The target is a transposase-like protein from Bacillales, possibly a single domain of it, and the binder is an antibody Fv. All structures and outcomes here are computed, so experiments could tell a different story.

Target sequence: MAKFSIEQKIQAVERYINGHESMNGIAKDIGVTRRVISDWVRLYQENGREAFLKSYTNYSAEFKMNVLNYMNETGTSSIDTAAIFNISSPGLIRTWKIKFEIGGYDTLVSK

Starting design, numbered sequentially along each chain: VH: EVQLVQSGAEVKKPGSSVKVSCKASGYNFTKSIMHWVRQAPGQGLEWIGYIIILNGRTKYAQKFQGRVTLTSDKSTSTAYMELSSLRSEDTAVYYCARLDVRNWRLDVWGQGTTVTVSS VL: DIQMTQSPSSLSASVGDRVTITCRASEHIIFFLSWYQQKPGKVPKLLIYNADNLQEGVPSRFSGSGSGTDFTLTISSLQPEDVATYYCQHLKFPPFTFGQGTRLEIK

Here is the predicted structure of the unmutated complex.
Amino acid sequence: MAKFSIEQKIQAVERYINGHESMNGIAKDIGVTRRVISDWVRLYQENGREAFLKSYTNYSAEFKMNVLNYMNETGTSSIDTAAIFNISSPGLIRTWKIKFEIGGYDTLVSK
Amino acid sequence: EVQLVQSGAEVKKPGSSVKVSCKASGYNFTKSIMHWVRQAPGQGLEWIGYIIILNGRTKYAQKFQGRVTLTSDKSTSTAYMELSSLRSEDTAVYYCARLDVRNWRLDVWGQGTTVTVSS
Amino acid sequence: DIQMTQSPSSLSASVGDRVTITCRASEHIIFFLSWYQQKPGKVPKLLIYNADNLQEGVPSRFSGSGSGTDFTLTISSLQPEDVATYYCQHLKFPPFTFGQGTRLEIK
Repeated sequence: MAKFSIEQKIQAVERYINGHESMNGIAKDIGVTRRVISDWVRLYQENGREAFLKSYTNYSAEFKMNVLNYMNETGTSSIDTAAIFNISSPGLIRTWKIKFEIGGYDTLVSK
Repeated sequence: EVQLVQSGAEVKKPGSSVKVSCKASGYNFTKSIMHWVRQAPGQGLEWIGYIIILNGRTKYAQKFQGRVTLTSDKSTSTAYMELSSLRSEDTAVYYCARLDVRNWRLDVWGQGTTVTVSS
Repeated sequence: DIQMTQSPSSLSASVGDRVTITCRASEHIIFFLSWYQQKPGKVPKLLIYNADNLQEGVPSRFSGSGSGTDFTLTISSLQPEDVATYYCQHLKFPPFTFGQGTRLEIK
């Protein structure tokens, strides 16, 4: 997988928001799927530059529980929840949910 | 700075309705959940309900079901609580409070709106 | 509905004392428990969220502990400005009920 810098992701998002280019067109141009562009746009609109900043810290078990409780209470999709909580992958949330349902809170604690 | 500013005090007669506003500023109003809490004179805090700003869905405490309506206006960043069929025991200070979904906390409260129900 | 029961309903203590207030949930709420301070005529102020997280700007003499059904708010050294009523509230699922309150006074 090609990695994109924060500035490259912001440029792609700005081409959509301000440059009025299509998501399909941008995706084709930079070699990703339309869904990748859509995910970046949604994250950026919710979080600004913070959406793309690198993090070397794991999510805490408490944070994961807040996310799961939010989804349960609101009926919000994992995609929208990820944008709201600035989580890079909705798949992480689905993984946390499965772990919690099988083994409770302790399964969310890292290492 | 995050603020919630509520509408002014109301004096109402039994059987009437009241609509309290709560204007939010300094944060992304759409990403949050607005809670409403009341406190009768000399009494504790009582949860009324919440509204999910993103989609307009609500939950109410059972004792208010059928009498309370929570709404919001994203364009003005304002939440509303309407309570109908007012009784003297509805005399209270009414608060809005935002739920910070990231930390799951009611960290910012409005200044309160006093509603007095008397004949 | 989850009922929140605080103990004691009121207490009186001296400046410098360690004060402990408890809150019991009728059902397991994991850690979704907040503590509030309210002075007369003032809005409630968040002290502790998710059982043991200190809210920004709250003095470090305040701490929270517990999980499941039993929770504790502790003031390590009581100060005169801590005279208030204290409430717990669960945030697990609606209705998000409060405890009945604990009135704290200085002897």

The Fv sits on a largely helical surface. Heavy-chain Ile33, Val101 and Trp104 gather around target Tyr70, while heavy-chain Lys31 forms a salt bridge with target Glu46. Light-chain Phe31 and Phe32 cover target Met65, and hydrogen bonds reach target Glu62, Asn66, Asn69 and Glu73. This is the first working design.

## Mutant 1

Would heavy-chain p.Arg102His be preferred over the working design for engaging the target?

Result: No; neither is predicted to bind better. Histidine keeps the backbone hydrogen bond to target Asn66 and packs against target Phe85, whose backbone the arginine hydrogen-bonds. That latter bond appears dispensable.

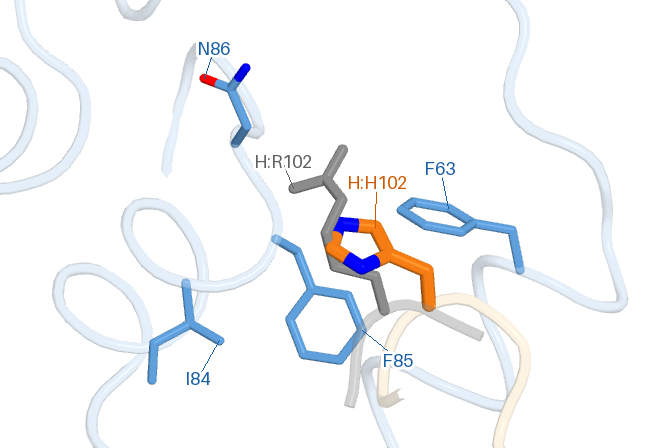
Heavy-chain p.Arg102His near target Phe63, Ile84, Phe85 and Asn86, with the old side chain gray, the new one orange and target residues blue. Only one of the repeated predictions is pictured each time, with dashes for its possible hydrogen bonds; the description keeps to bonds found in a majority of the models.

## Mutant 2

Does light-chain p.Lys92Phe increase binding, decrease it or leave it unchanged?

Result: Predicted binding decreases sharply. Lys92 hydrogen-bonds to target Asn69 through its backbone, and the mutant cannot be placed reliably. Phenylalanine has the same backbone, so that contact alone offers no explanation; a rigid ring may fit this polar spot poorly.

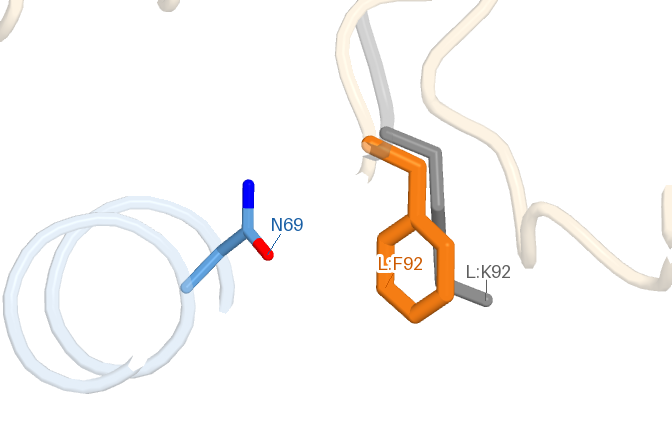
Light-chain p.Lys92Phe beside target Asn69.

## Mutant 3

Is heavy-chain p.Tyr50Asn/p.Arg102Asn with light-chain p.Phe32Tyr/p.Phe96Tyr a favourable change?

Result: It is predicted to be neutral. Heavy-chain Asn50 still hydrogen-bonds to target Glu73, and the new light-chain tyrosines add bonds, Tyr32 to target Met65 and Asn66, and Tyr96 to target Glu73. However, heavy-chain Asn102 loses the bond to target Phe85, and light-chain Asn50 lets go of target Asn66. Gains and losses may cancel.

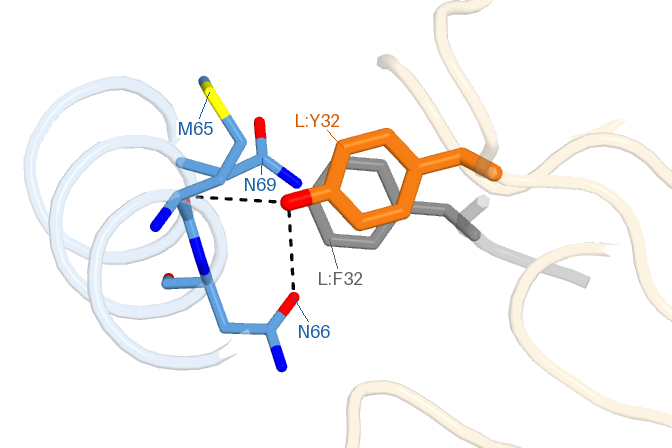
Light-chain p.Phe32Tyr with target Met65, Asn66 and Asn69.

## Mutant 4

Is heavy-chain p.Arg102Gly with light-chain p.Asn50Tyr/p.Lys92Arg/p.Phe93His worth pursuing?

Result: No, it is predicted to bind far worse, and its position on the target is uncertain. Heavy-chain Arg102 and light-chain Asn50 both hydrogen-bond to target Asn66 in the working design. Glycine could loosen one loop and tyrosine crowd the other, but no replacement can be singled out.

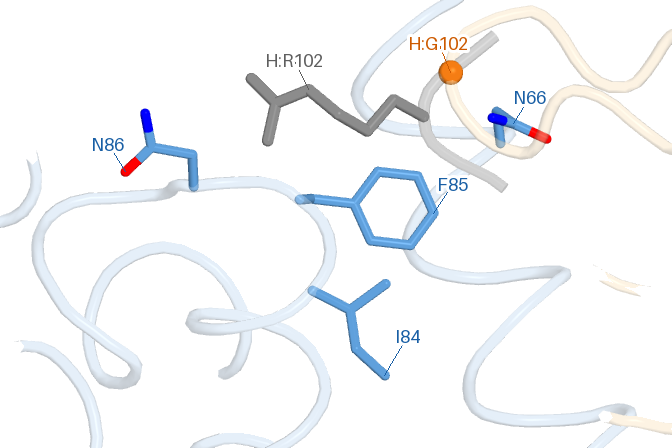
Heavy-chain p.Arg102Gly near target Asn66, Ile84, Phe85 and Asn86.

## Mutant 5

Does heavy-chain p.Arg57His strengthen the hold on the target?

Result: No, the predicted hold weakens. Arg57, in CDR-H2, hydrogen-bonds to the backbone of target Thr74. The shorter histidine may not reach, though the modelled complex is too uncertain to confirm this.

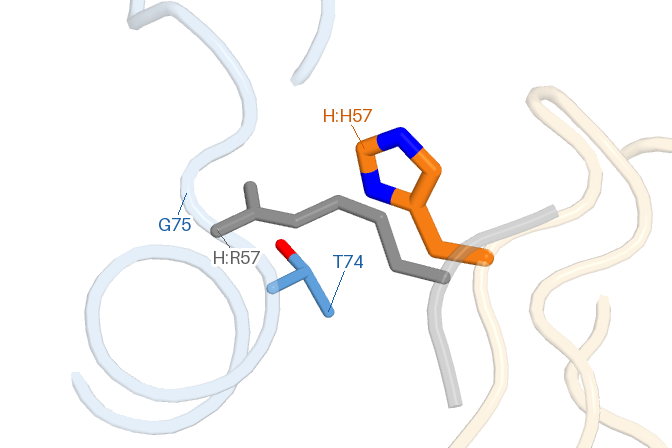
Heavy-chain p.Arg57His beside target Thr74 and Gly75.

## Mutant 6

Would light-chain p.Asn53Arg be preferred over the working design?

Result: No, the working design is expected to bind better. Asn53, in CDR-L2, hydrogen-bonds to target Glu62, and the mutant has no dependable placement. Arginine complements glutamate in charge but may be too long here.

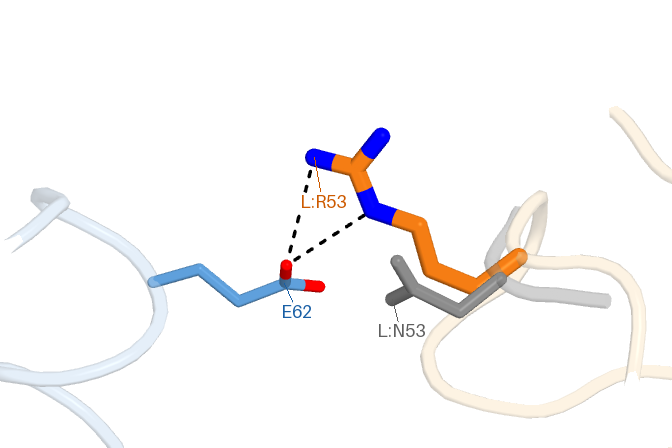
Light-chain p.Asn53Arg beside target Glu62.

## Mutant 7

How should the effect of heavy-chain p.Ile33Thr/p.Ile52Asn/p.Lys59His with light-chain p.Phe31Tyr be classified?

Result: As a large predicted decrease, with no trustworthy arrangement of the complex. The heavy-chain isoleucines rest on target Tyr70 and Thr74, and making both polar could erode that packing. The accompanying replacements prevent a firm attribution.

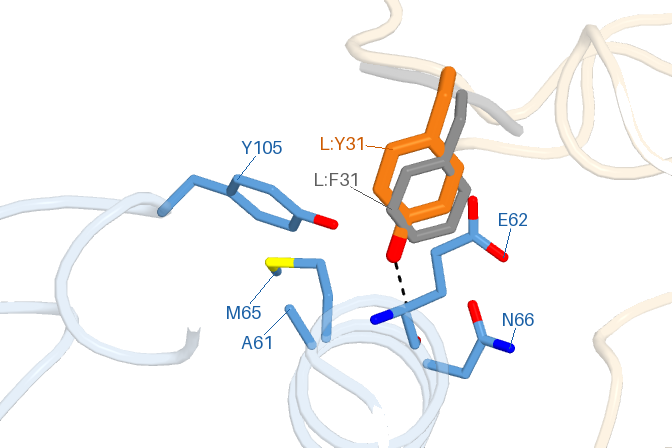
Light-chain p.Phe31Tyr among target Glu62, Met65, Asn66 and Tyr105.

## Mutant 8

Is heavy-chain p.Leu54Ala with light-chain p.Phe31Val/p.Phe32Leu/p.Lys92Arg favourable for binding?

Result: No, the prediction is strongly unfavourable and leaves the docking unresolved. Heavy-chain Leu54 only grazes the target, whereas both light-chain rings lie on target Met65. Smaller aliphatic side chains may leave it poorly covered, although their effect is not isolated.

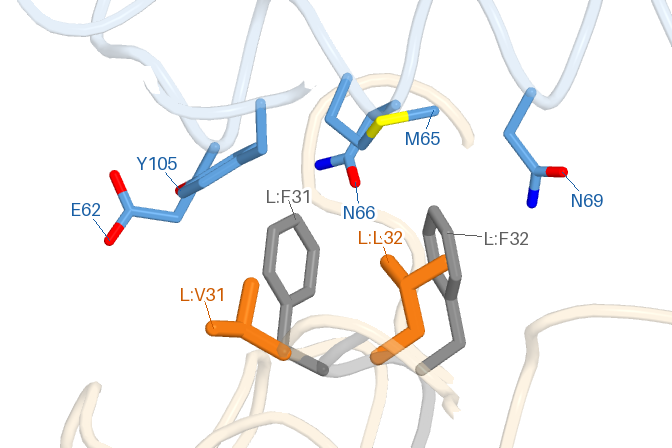
Light-chain p.Phe31Val/p.Phe32Leu near target Glu62, Met65, Asn69 and Tyr105.

## Mutant 9

Is heavy-chain p.Asn103Lys worth pursuing?

Result: Not for binding, which is predicted to stay about the same. Either side chain merely brushes target Asn66. Neighbouring heavy-chain Arg102 gains hydrogen bonds to target Asn47 and the Ile84 backbone, without evident benefit.

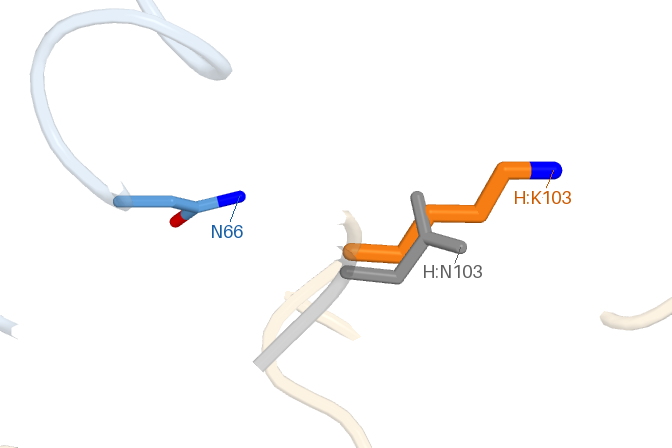
Heavy-chain p.Asn103Lys beside target Asn66.

## Mutant 10

Does heavy-chain p.Ile33Pro/p.Arg102Ser with light-chain p.Phe31Trp/p.Asp52Ala strengthen the hold?

Result: No, modelled binding gets much weaker, and no convincing complex forms. Removing light-chain Asp52 should ease repulsion from target Glu62. Any such benefit may be outweighed by proline distorting the heavy chain at target Tyr70, or tryptophan crowding target Met65.

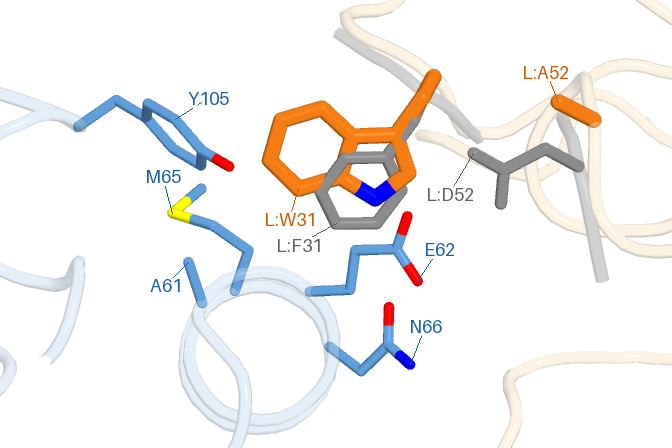
Light-chain p.Phe31Trp/p.Asp52Ala near target Glu62, Met65 and Tyr105.

## Mutant 11

Would heavy-chain p.Trp104Tyr be preferred over the working design?

Result: Yes, it is predicted to bind far better and becomes the working design. Tyrosine keeps the CDR-H3 packing on target Asn66 and Tyr70, and also touches and hydrogen-bonds to target Asn69.

The smaller ring may let the whole interface settle. Heavy-chain Leu54 now meets target Asp80, heavy-chain Lys59 bonds to the backbone of target Glu73, and light-chain Phe32 reaches target Asn66.

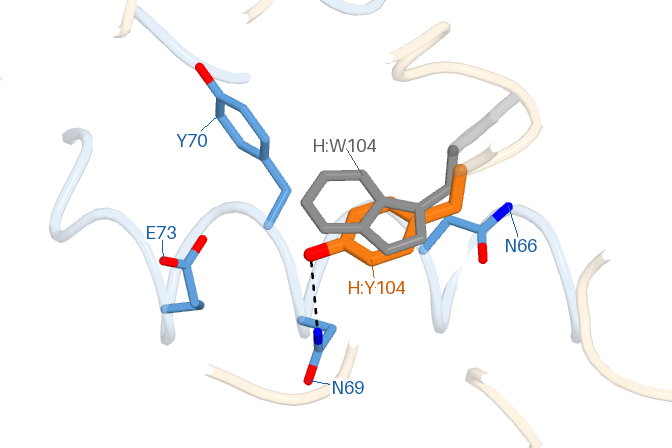
Heavy-chain p.Trp104Tyr among target Asn66, Asn69, Tyr70 and Glu73.

## Mutant 12

Does heavy-chain p.Ile33Phe increase binding, decrease it or leave it unchanged?

Result: Predicted binding drops steeply, and the fit becomes uncertain. Ile33, in CDR-H1, lies against target Tyr70. Phenylalanine is also hydrophobic, so size or shape is the likelier problem.

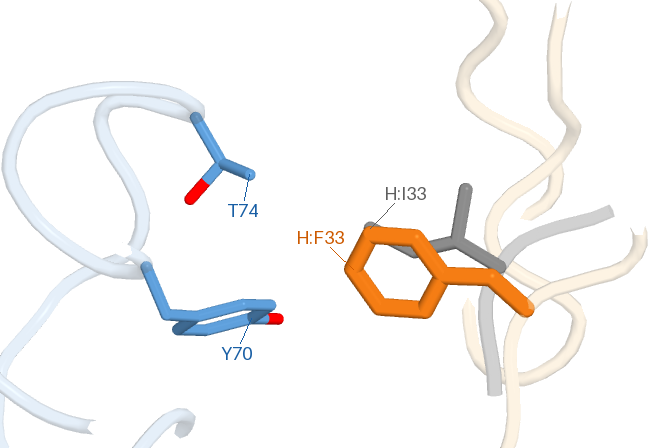
Heavy-chain p.Ile33Phe beside target Tyr70 and Thr74.

## Mutant 13

Is heavy-chain p.Tyr104Phe with light-chain p.Leu91Gln/p.Lys92Pro/p.Pro94Arg a favourable change?

Result: No, it is predicted to be very unfavourable, with no reliable binding geometry. Heavy-chain Tyr104 and the backbones of light-chain Leu91 and Lys92 all hydrogen-bond to target Asn69. Losing the hydroxyl while moving a proline within CDR-L3 could dismantle this network, but the individual effects are unknown.

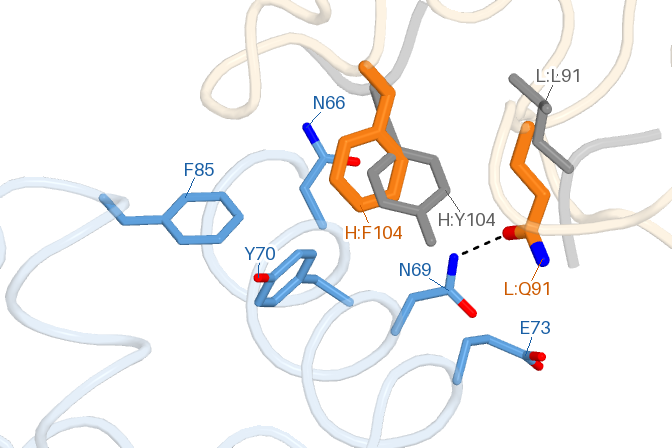
Heavy-chain p.Tyr104Phe and light-chain p.Leu91Gln near target Asn66, Asn69, Tyr70 and Glu73.

## Mutant 14

Is heavy-chain p.Arg102Lys worth pursuing?

Result: Not for binding; the prediction is essentially unchanged. Lysine retains the packing on target Phe63 and the backbone bond to target Asn66, but drops the bond to target Phe85. As with histidine, that loss seems to cost little.

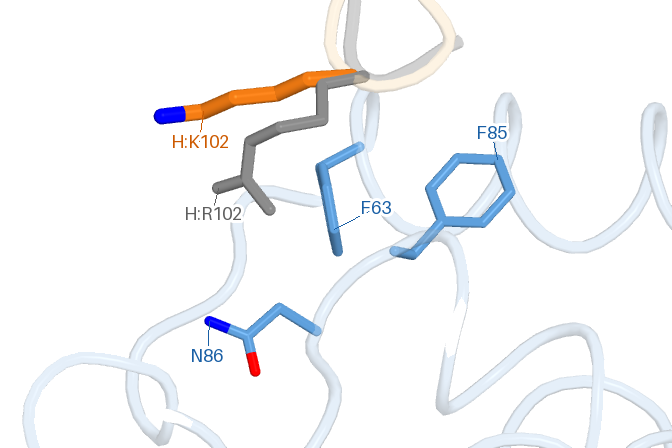
Heavy-chain p.Arg102Lys near target Phe63, Phe85 and Asn86.

## Mutant 15

Does light-chain p.Phe31Leu strengthen the hold on the target?

Result: No, computed binding is much weaker. Leucine still touches target Glu62 and Tyr105 but loses target Met65. Light-chain Asn50 also leaves target Glu62, and heavy-chain Tyr104 stops packing on target Asn69. The ring apparently covers the methionine and steadies nearby contacts.

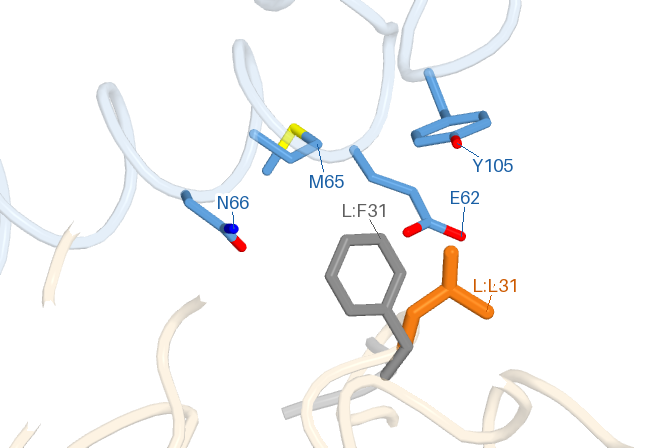
Light-chain p.Phe31Leu among target Glu62, Met65, Asn66 and Tyr105.

## Mutant 16

Would heavy-chain p.Asn103Lys with light-chain p.Phe31Tyr/p.Lys92Arg/p.Pro94Ser be preferred over the working design?

Result: Yes, it is predicted to bind better, and all these replacements are carried forward. In the light chain, Tyr31 keeps the ring's packing and adds hydrogen bonds to target Asn66 and the Glu62 backbone. Arg92 adds a side-chain bond to target Asn69, and Ser94 exchanges packing on target Glu73 for hydrogen bonds.

Heavy-chain Lys59 gains a salt bridge to target Glu73 and light-chain Ile30 meets target Met65, although heavy-chain Tyr104 loses its packing on target Asn69. Heavy-chain Lys103, neutral alone earlier, remains peripheral. No single replacement earns the credit, and light-chain Tyr31 and Arg92 also appear in poorer mutants, so context probably matters.

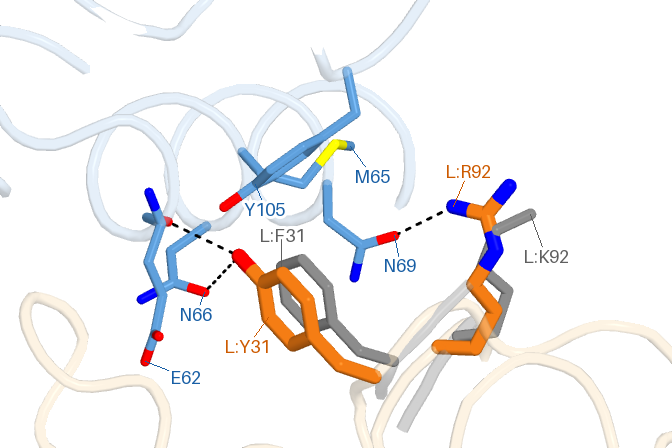
Light-chain p.Phe31Tyr/p.Lys92Arg with target Glu62, Met65, Asn66, Asn69 and Tyr105.

## The final design

Mutant 16 is the best overall, with a confidently modelled interface and far better predicted binding than the start. It carries heavy-chain p.Asn103Lys/p.Trp104Tyr and light-chain p.Phe31Tyr/p.Lys92Arg/p.Pro94Ser.

Final sequence: VH: EVQLVQSGAEVKKPGSSVKVSCKASGYNFTKSIMHWVRQAPGQGLEWIGYIIILNGRTKYAQKFQGRVTLTSDKSTSTAYMELSSLRSEDTAVYYCARLDVRKYRLDVWGQGTTVTVSS VL: DIQMTQSPSSLSASVGDRVTITCRASEHIIYFLSWYQQKPGKVPKLLIYNADNLQEGVPSRFSGSGSGTDFTLTISSLQPEDVATYYCQHLRFSPFTFGQGTRLEIK

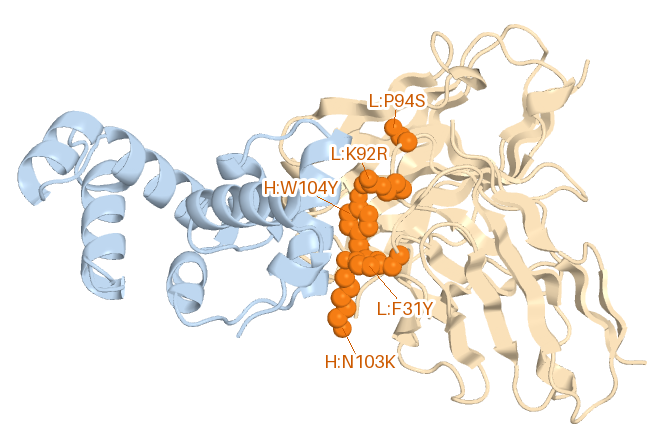
The final complex, with the target pale blue, the binder pale orange and side chains that differ from the start as orange spheres.

## What the target wants

The predictions favour close packing on target Met65 and Tyr70, combined with hydrogen bonds to target Glu62, Asn66, Asn69 and Glu73. Tyrosine at heavy-chain 104 supplies both and is the clearest single gain. Light-chain 31 does best with phenylalanine or tyrosine, beside another ring at 32, and heavy-chain 33 suits a compact isoleucine.

Around that core, the predictions favour retaining heavy-chain Arg57 and light-chain Asn53, with lysine or arginine at light-chain 92. Serine at light-chain 94 and lysine at heavy-chain 59 complement target Glu73, though neither is tested alone. Heavy-chain 102 accepts histidine or lysine, and 103 accepts lysine, with little predicted change.

They disfavour phenylalanine at heavy-chain 33 or light-chain 92, leucine at light-chain 31, histidine at heavy-chain 57, and arginine at light-chain 53, despite its attractive charge.